# Mutational analysis of a minibinder against a deazaflavin-dependent oxidoreductase

The target was a nitroreductase family deazaflavin-dependent oxidoreductase from Anaerolineae, possibly a single domain of the protein. Its site combined helices, strands and loops, presenting both hydrophobic side chains and arginines. The binder was a 65-residue, three-helix design with a loop following its first helix.

Target sequence: MAAMERLPRFVWRLFHFLPPRLAYAIGLGSVVGRTILLLTTVGRKSGLPRVTPLLYDEIDGLIYVGSARGVKADWFLNLRANPNVEVTLGSRRIKACADPVTDPRQVADFLEKRLEQRPILAATMMRAEGLGSKPTREQFESYARKRTLVILRPVDDA

Starting binder: MSEEKSEEIFFFLLIEEASDYSFPEGELSEEDEEKIKEVYRRTYDSLKKNGLDELAEEVKRTFLS

This is the structural model for those sequences.
């Protein structure tokens, strides 16, 4: 029986430098499977699979991912060229169609929901980017212009 | 801040920084290895900005030793 390697080599390299207890917790898969997905896009230059780890949120049954680099992120540019992507969630691999949301108002709405759901973490990340702990809606929209949001819509029975 | 929360914040900061890049499924080039180094460098900076100095120094020791 051929063994199936499910984790790309970069994942092991990325986690090589973790303190042992964090590496152990991540190696058990529980936290990774509930907060992080691996997005596989088609490399727009190479045509080969390219894998990016992304934080995700599930809101009303839809999977949302985003990036601090906004429209310049490599994975975003890849899915703009080919929206057919694969999502790895824990042990599952799901084919999906990527639907970018570039309207800063919609991105700001998402960021407000993320702040509601994970206030300490969201505020910490926003503070690292120069936002205060209690951003106004205008500040959220300004911050959102530098980010992008993508909805990953599963594709049934292809 | 509890130790569990600081570790969770570290993990999310690491992944947020890693999300700027994409990687092959297989063998890593020298360029890919440099991307991983840059992810950790940026994560160190983010930890310092978030007041997680002890964890930042732990990461630096492991990564840069």
């Amino acid at each position: 029986m051929a063994a199936m390697e499910r984790l790309p080599r970069f994942v092991w390299r990325l986690f090589h430098f973790l303190p042992p207890r964090l590496a152990y917790a991540i190696g058990l898969g529980s936290v990774v499977g509930r907060t992080i997905l691996l997005l596989t896009t088609v490399g727009r230059k190479s045509g080969l699979p390219r894998v990016t780890p992304l934080l995700y949120d599930e809101i009303d049954g839809l999977i949302y991912v985003g990036s601090a680099r906004g429209v310049k992120a490599d994975w975003f540019l890849n899915l703009r060229a080919n929206p057919n992507v694969e999502v790895t969630l824990g042990s599952r691999r799901i084919k999906a169609c990527a639907d970018p949301v570039t309207d800063p108002r919609q991105v700001a709405d998402f960021l407000e929901k993320r702040l509601e759901q994970r206030p300490i973490l969201a505020a910490t990340m926003m503070r690292a980017e120069g936002l205060g702990s209690k951003p106004t809606r205008e500040q959220f929209e300004s911050y959102a212009r530098k980010r992008t949001l993508v909805i990953l819509r599963p594709v049934d029975d292809a | 801040m509890s130790e569990e929360k600081s570790e969770e914040i570290f993990f999310f900061l690491l992944i947020e920084e890693a999300s700027d890049y994409s990687f092959p499924e297989g063998e890593l080039s020298e360029e890919d290895e440099e991307k991983i180094k840059e992810v950790y460098r940026r994560t160190y900076d983010s930890l310092k900005k978030n007041g997680l100095d002890e964890l930042a120094e732990e990461v630096k020791r492991t990564f840069l030793s």

All structures, and all gains, losses and neutral effects, were computed rather than measured. Each trial mutated the best binder up to that point, termed the parent sequence, and was compared with it.

## Trial 1. E58I

E58I registered no change in predicted affinity. In the binder's third helix, Glu58 had rested against target Pro19, whereas isoleucine found no stable partner. That contact appeared dispensable, and the parent sequence was kept.

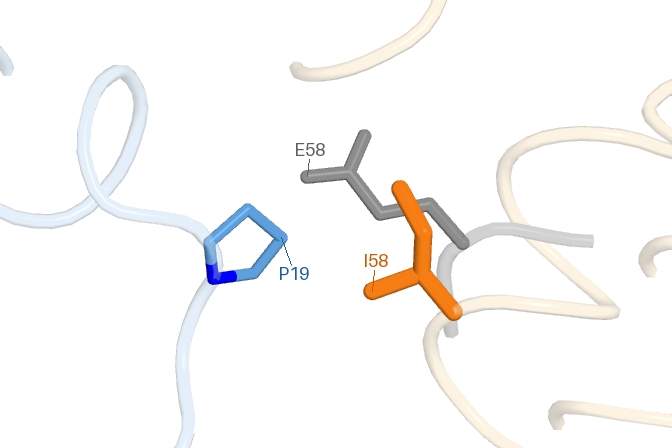
E58I near target Pro19, with the old side chain in gray, the new in orange and target residues in blue. Dashes in these pictures mark polar contacts in a single prediction; a bond that most other predictions lack is treated as absent in the text.

## Trial 2. F10A, E33I and Y40W

Together, F10A, E33I and Y40W were predicted to be neutral. Alanine in the first helix gave up most of the packing against target Leu18 and Leu22. In the second helix, isoleucine lost the salt bridge to target Arg13, and tryptophan still met target Leu14 and Phe17 but lacked the tyrosine's hydrogen bond. New salt bridges from binder Glu17 and Asp20 to target Arg69 may have compensated. None of the mutations was kept.

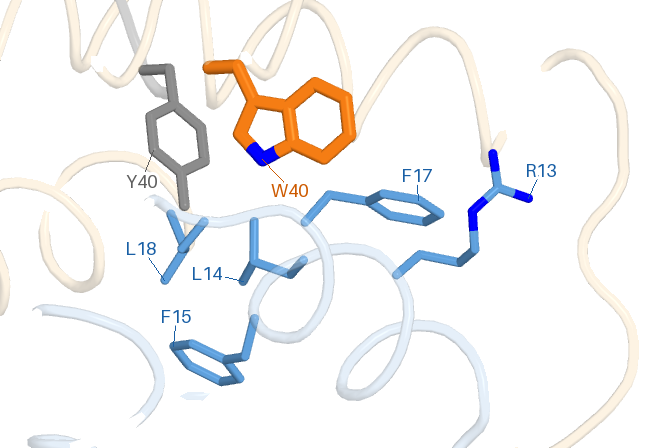
Y40W with target Arg13, Leu14, Phe15, Phe17 and Leu18.

## Trial 3. F63V

With F63V, predicted affinity remained at the level of the parent sequence. Both side chains at this third-helix position touched target Phe17, suggesting that an aromatic ring was unnecessary. Phenylalanine stayed.

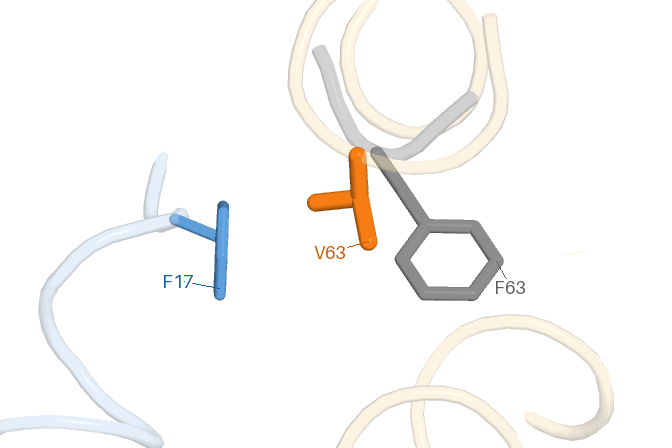
F63V beside target Phe17.

## Trial 4. Y40F

Relative to the parent sequence, Y40F was predicted to bind about equally well. Removing the hydroxyl eliminated a hydrogen bond to the backbone of target Leu14, and the ring lost contact with target Phe17 while still touching Leu14. As with tryptophan, the hydrogen bond seemed expendable. The mutation was not adopted.

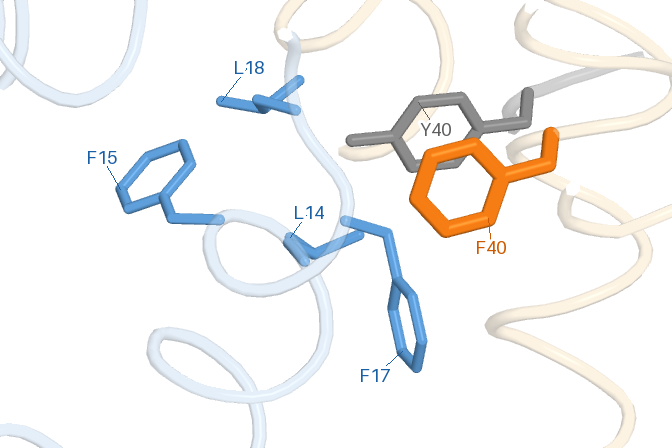
Y40F with target Leu14, Phe15, Phe17 and Leu18.

## Trial 5. F11W

A binder carrying F11W was expected to form its complex as readily as before. In the first helix, Phe11 had lain against target Ile26, Val31, Val32 and Ile36. The larger indole exchanged Val31 and Ile36 for target Phe15 and Leu18, apparently an even trade of hydrophobic surface. The parent sequence stood.

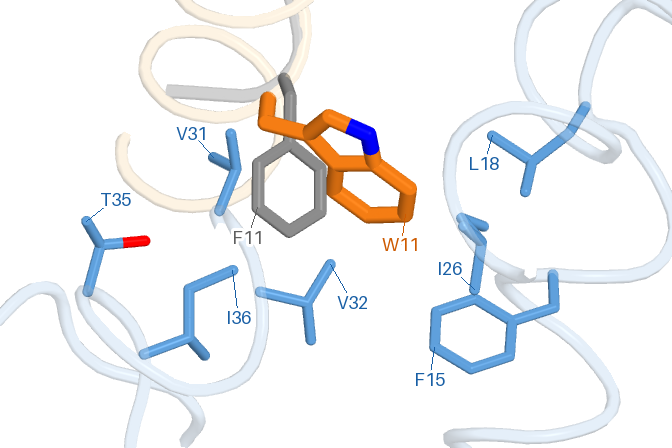
F11W among target Phe15, Leu18, Ile26, Val31, Val32 and Ile36.

## Trial 6. F12H

F12H registered a rise in predicted affinity. Histidine preserved this first-helix position's contacts with target Thr35, Leu55 and Leu121 and added Met125. Nearby, binder Glu16 reached target Ser67 and hydrogen-bonded to the Ala68 backbone, while binder Glu17 paired with target Arg69. The smaller, more polar ring may have let the helix settle more favorably. This variant became the parent sequence.

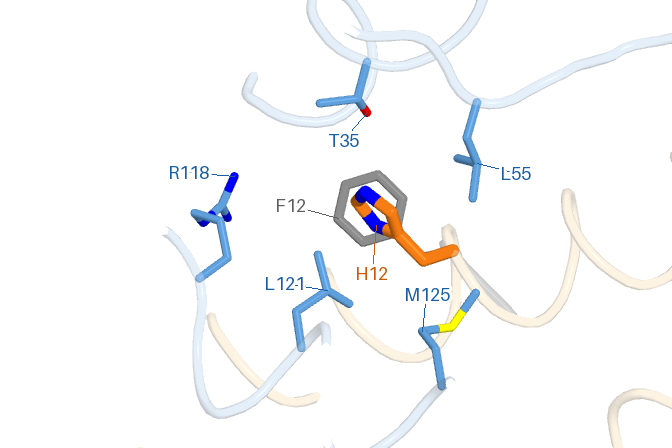
F12H with target Thr35, Leu55, Leu121 and Met125.

## Trial 7. E3Q, A18N and P24A

The combination of E3Q, A18N and P24A was predicted to be a setback. These positions, two in the first helix and one in the loop, only grazed the target before and after. However, binder Asp20 lost its salt bridge to target Arg69, and the backbone of binder Tyr21 its hydrogen bond to target Thr52. Removing proline may have loosened the loop, although no mutation was tested alone. All were discarded.

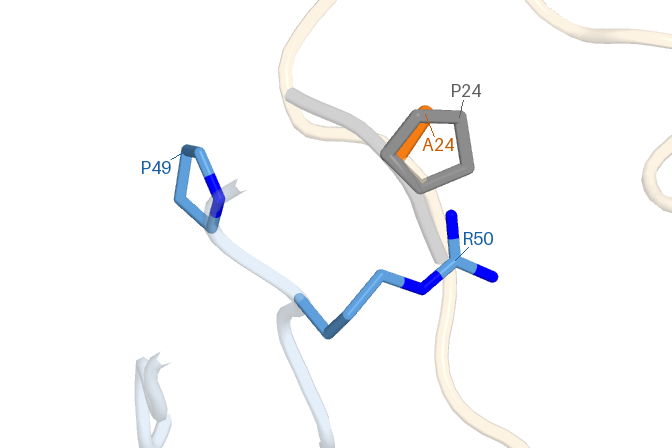
P24A near target Pro49 and Arg50.

## Trial 8. S19V, S22A and E58P

With S19V, S22A and E58P, predicted affinity fell far below that of the parent sequence, and no reliable bound arrangement emerged. Previously, the backbone of binder Ser19 had hydrogen-bonded to target Trp75, binder Ser22 to target Arg50 and Asp74, and binder Glu58 had paired with target Arg21. Added bulk at 19, a missing hydroxyl at 22 or a helix-breaking proline at 58 could each have contributed. The set was rejected.

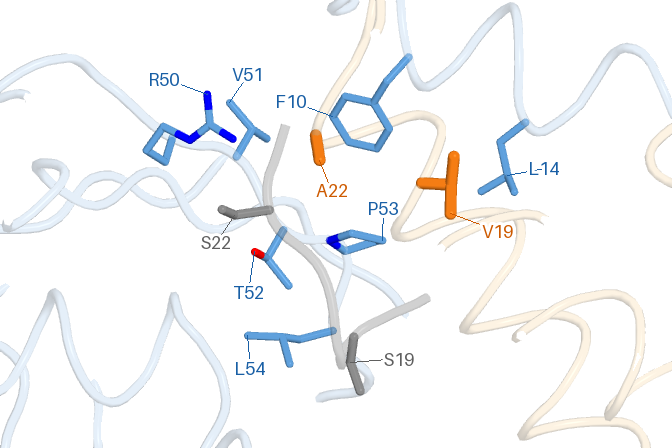
S22A and S19V, laid onto the earlier design's pose, near target Arg50, Val51, Thr52, Pro53 and Leu54.

## Trial 9. S46K

Relative to the parent sequence, S46K was predicted to bind less well. Serine at this second-helix position had no lasting target contact, whereas lysine formed a salt bridge with target Glu129. Yet binder Glu16 lost target Ser67, and binder Glu17 lost target Arg69. The new ion pair may have come at the expense of the fit elsewhere, and serine was retained.

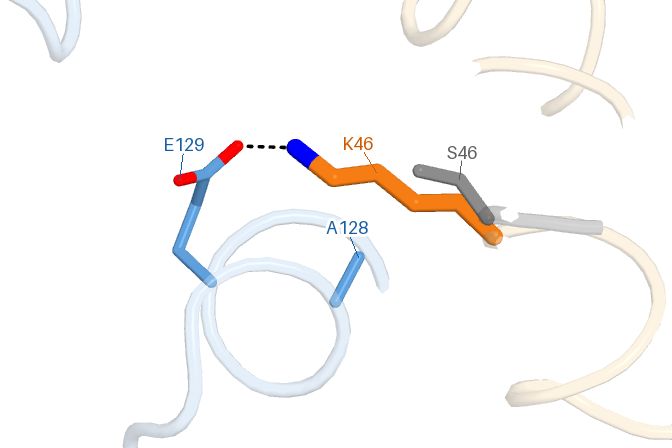
S46K beside target Ala128 and Glu129.

## Trial 10. I15L

With I15L, the complex was expected to form far less readily. From the first helix, Ile15 had contacted target Ile36, Pro53, Leu54 and Leu55, but leucine missed the last two. Binder His12 also lost target Met125. Because these isomers differ in branching rather than size, the pocket appeared to select for shape. Isoleucine stayed.

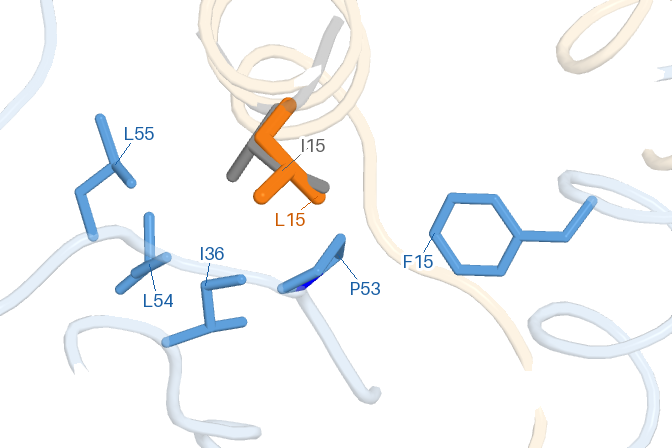
I15L among target Phe15, Ile36, Pro53, Leu54 and Leu55.

## Trial 11. S22E, E25I and E58W

S22E, E25I and E58W jointly registered no shift in predicted affinity. In the loop, Glu22 replaced serine's hydrogen bonds with a salt bridge to target Arg50 and a hydrogen bond to target Asn78, but sat near the like-charged target Asp74. Binder Ile25 and Trp58 gave up salt bridges to target Arg93 and Arg21, respectively. Gains and losses may have cancelled, and the parent sequence was kept.

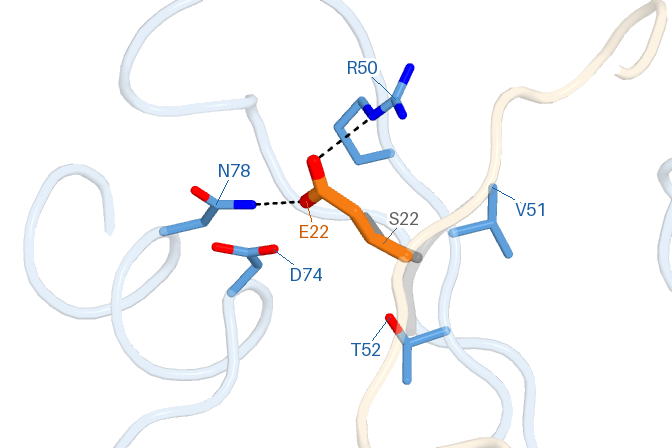
S22E with target Arg50, Asp74 and Asn78.

## Trial 12. E25P, N50V and E58R

The set E25P, N50V and E58R was predicted to be an improvement. Proline still touched target Pro49, although the backbone hydrogen bond to target Arg9 and the salt bridge to target Arg93 disappeared. In the second helix, valine traded a hydrogen bond to target Arg127 for packing against target Thr124, Arg127 and Ala128. Binder Arg58 made no persistent contact. A stiffer loop or better nonpolar packing might explain the gain, but neither was isolated. All three mutations entered the parent sequence.

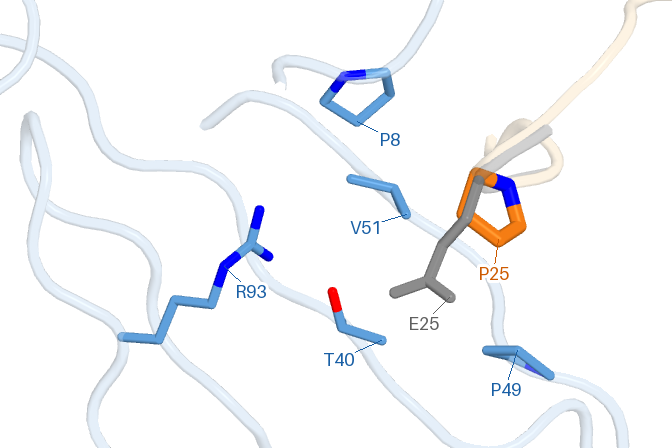
E25P near target Pro8, Pro49, Val51 and Arg93.

## Trial 13. T62I

Predicted affinity was maintained with T62I. Threonine and isoleucine both leaned on target Phe17 from the third helix, so the extra hydrophobicity apparently added little. Threonine was retained.

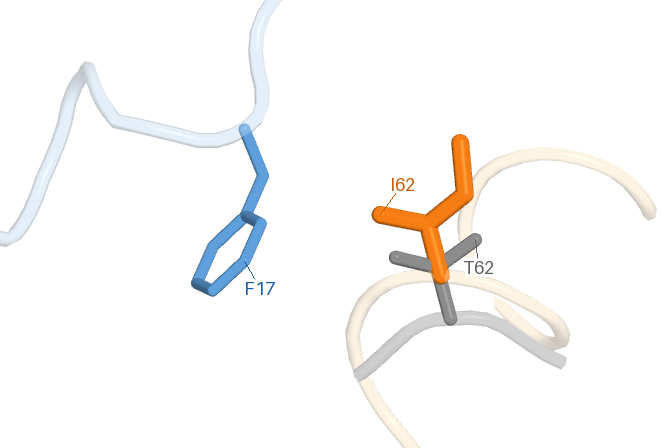
T62I beside target Phe17.

## Trial 14. E8D, H12S and S46K

Relative to the parent sequence, the variant with E8D, H12S and S46K was predicted to bind more weakly. In the first helix, Asp8 reached target Val32, while Ser12 kept only target Met125 of histidine's partners. Binder Lys46 met target Ala128, and the salt bridge from binder Glu17 to target Arg69 vanished, as with S46K alone. This made lysine a plausible but unconfirmed cause. The set was discarded.

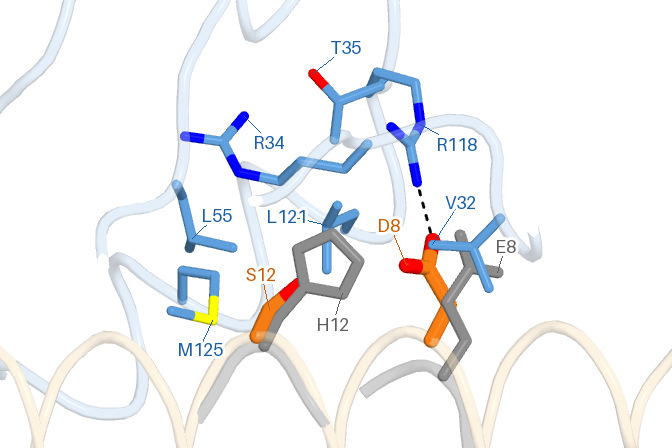
H12S and E8D near target Val32, Thr35, Leu55, Leu121 and Met125.

## Trial 15. H12S, I15V and S22T

A binder carrying H12S, I15V and S22T was expected to associate as readily as the parent sequence. Binder Ser12 touched only target Leu55 and Met125, so a ring there was not essential in this context. Unlike leucine, valine preserved all the contacts of binder Ile15, suggesting that the pocket favored β-branching. Binder Thr22 still hydrogen-bonded to target Arg50 and lay against target Asp74 and Trp75. None was carried forward.

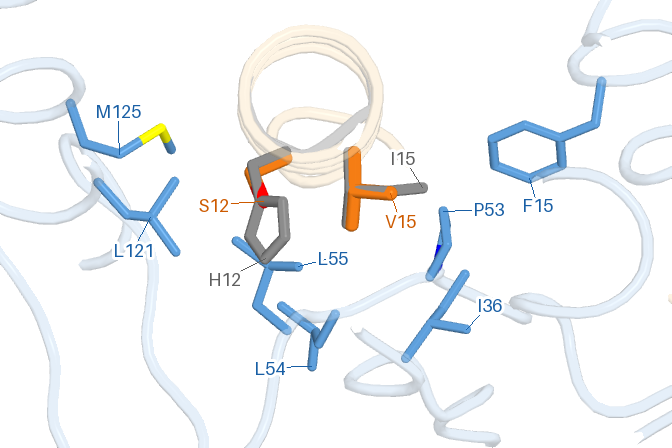
I15V and H12S with target Ile36, Pro53, Leu54, Leu55 and Met125.

## Trial 16. F23Y

F23Y registered no change in predicted affinity. This loop residue kept its contact with target Phe10 and its backbone hydrogen bond to target Val51. Tyrosine also reached target Pro53, but binder Ser19 lost its bond to target Trp75, possibly offsetting the gain. Phenylalanine stayed.

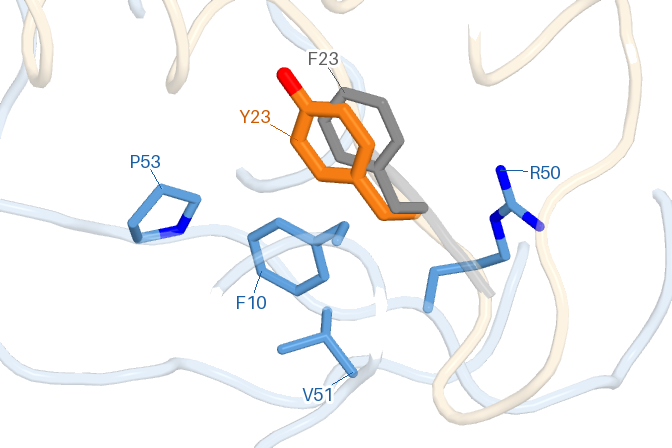
F23Y with target Phe10, Arg50, Val51 and Pro53.

## The final design and the target's preferences

The best design came from trial 12 and carried F12H, E25P, N50V and E58R. Its modelled interface was confident, and it was predicted to bind far better than the starting binder.

Final binder: MSEEKSEEIFFHLLIEEASDYSFPPGELSEEDEEKIKEVYRRTYDSLKKVGLDELAERVKRTFLS

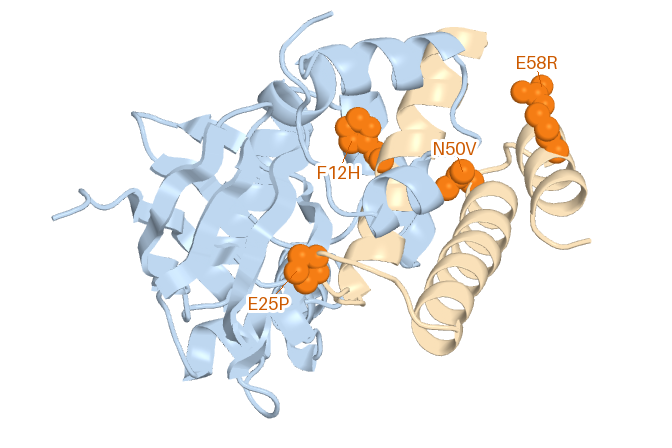
The final complex, with the target in pale blue, the binder in pale orange and side chains differing from the start as orange spheres.

The predictions favored an interface centered on the binder's first helix and loop. Position 15 suited a β-branched hydrophobic residue against target Ile36 and Pro53 to Leu55. Position 11 accepted either phenylalanine or tryptophan, while position 12 preferred histidine to phenylalanine. Binder Glu17 and Asp20 complemented target Arg69. The backbone of binder residues 21 to 23 bonded to the target strand from Arg50 to Thr52, with a hydrogen-bonding side chain at 22 and an aromatic one at 23. Pro25, Val50 and Arg58 were favored as a group, whereas binder positions 40, 62 and 63 tolerated the hydrophobic replacements tried.

The predictions argued against leucine at 15, lysine at 46, and the combinations that removed Pro24 or replaced both Ser19 and Ser22 while placing proline in the third helix.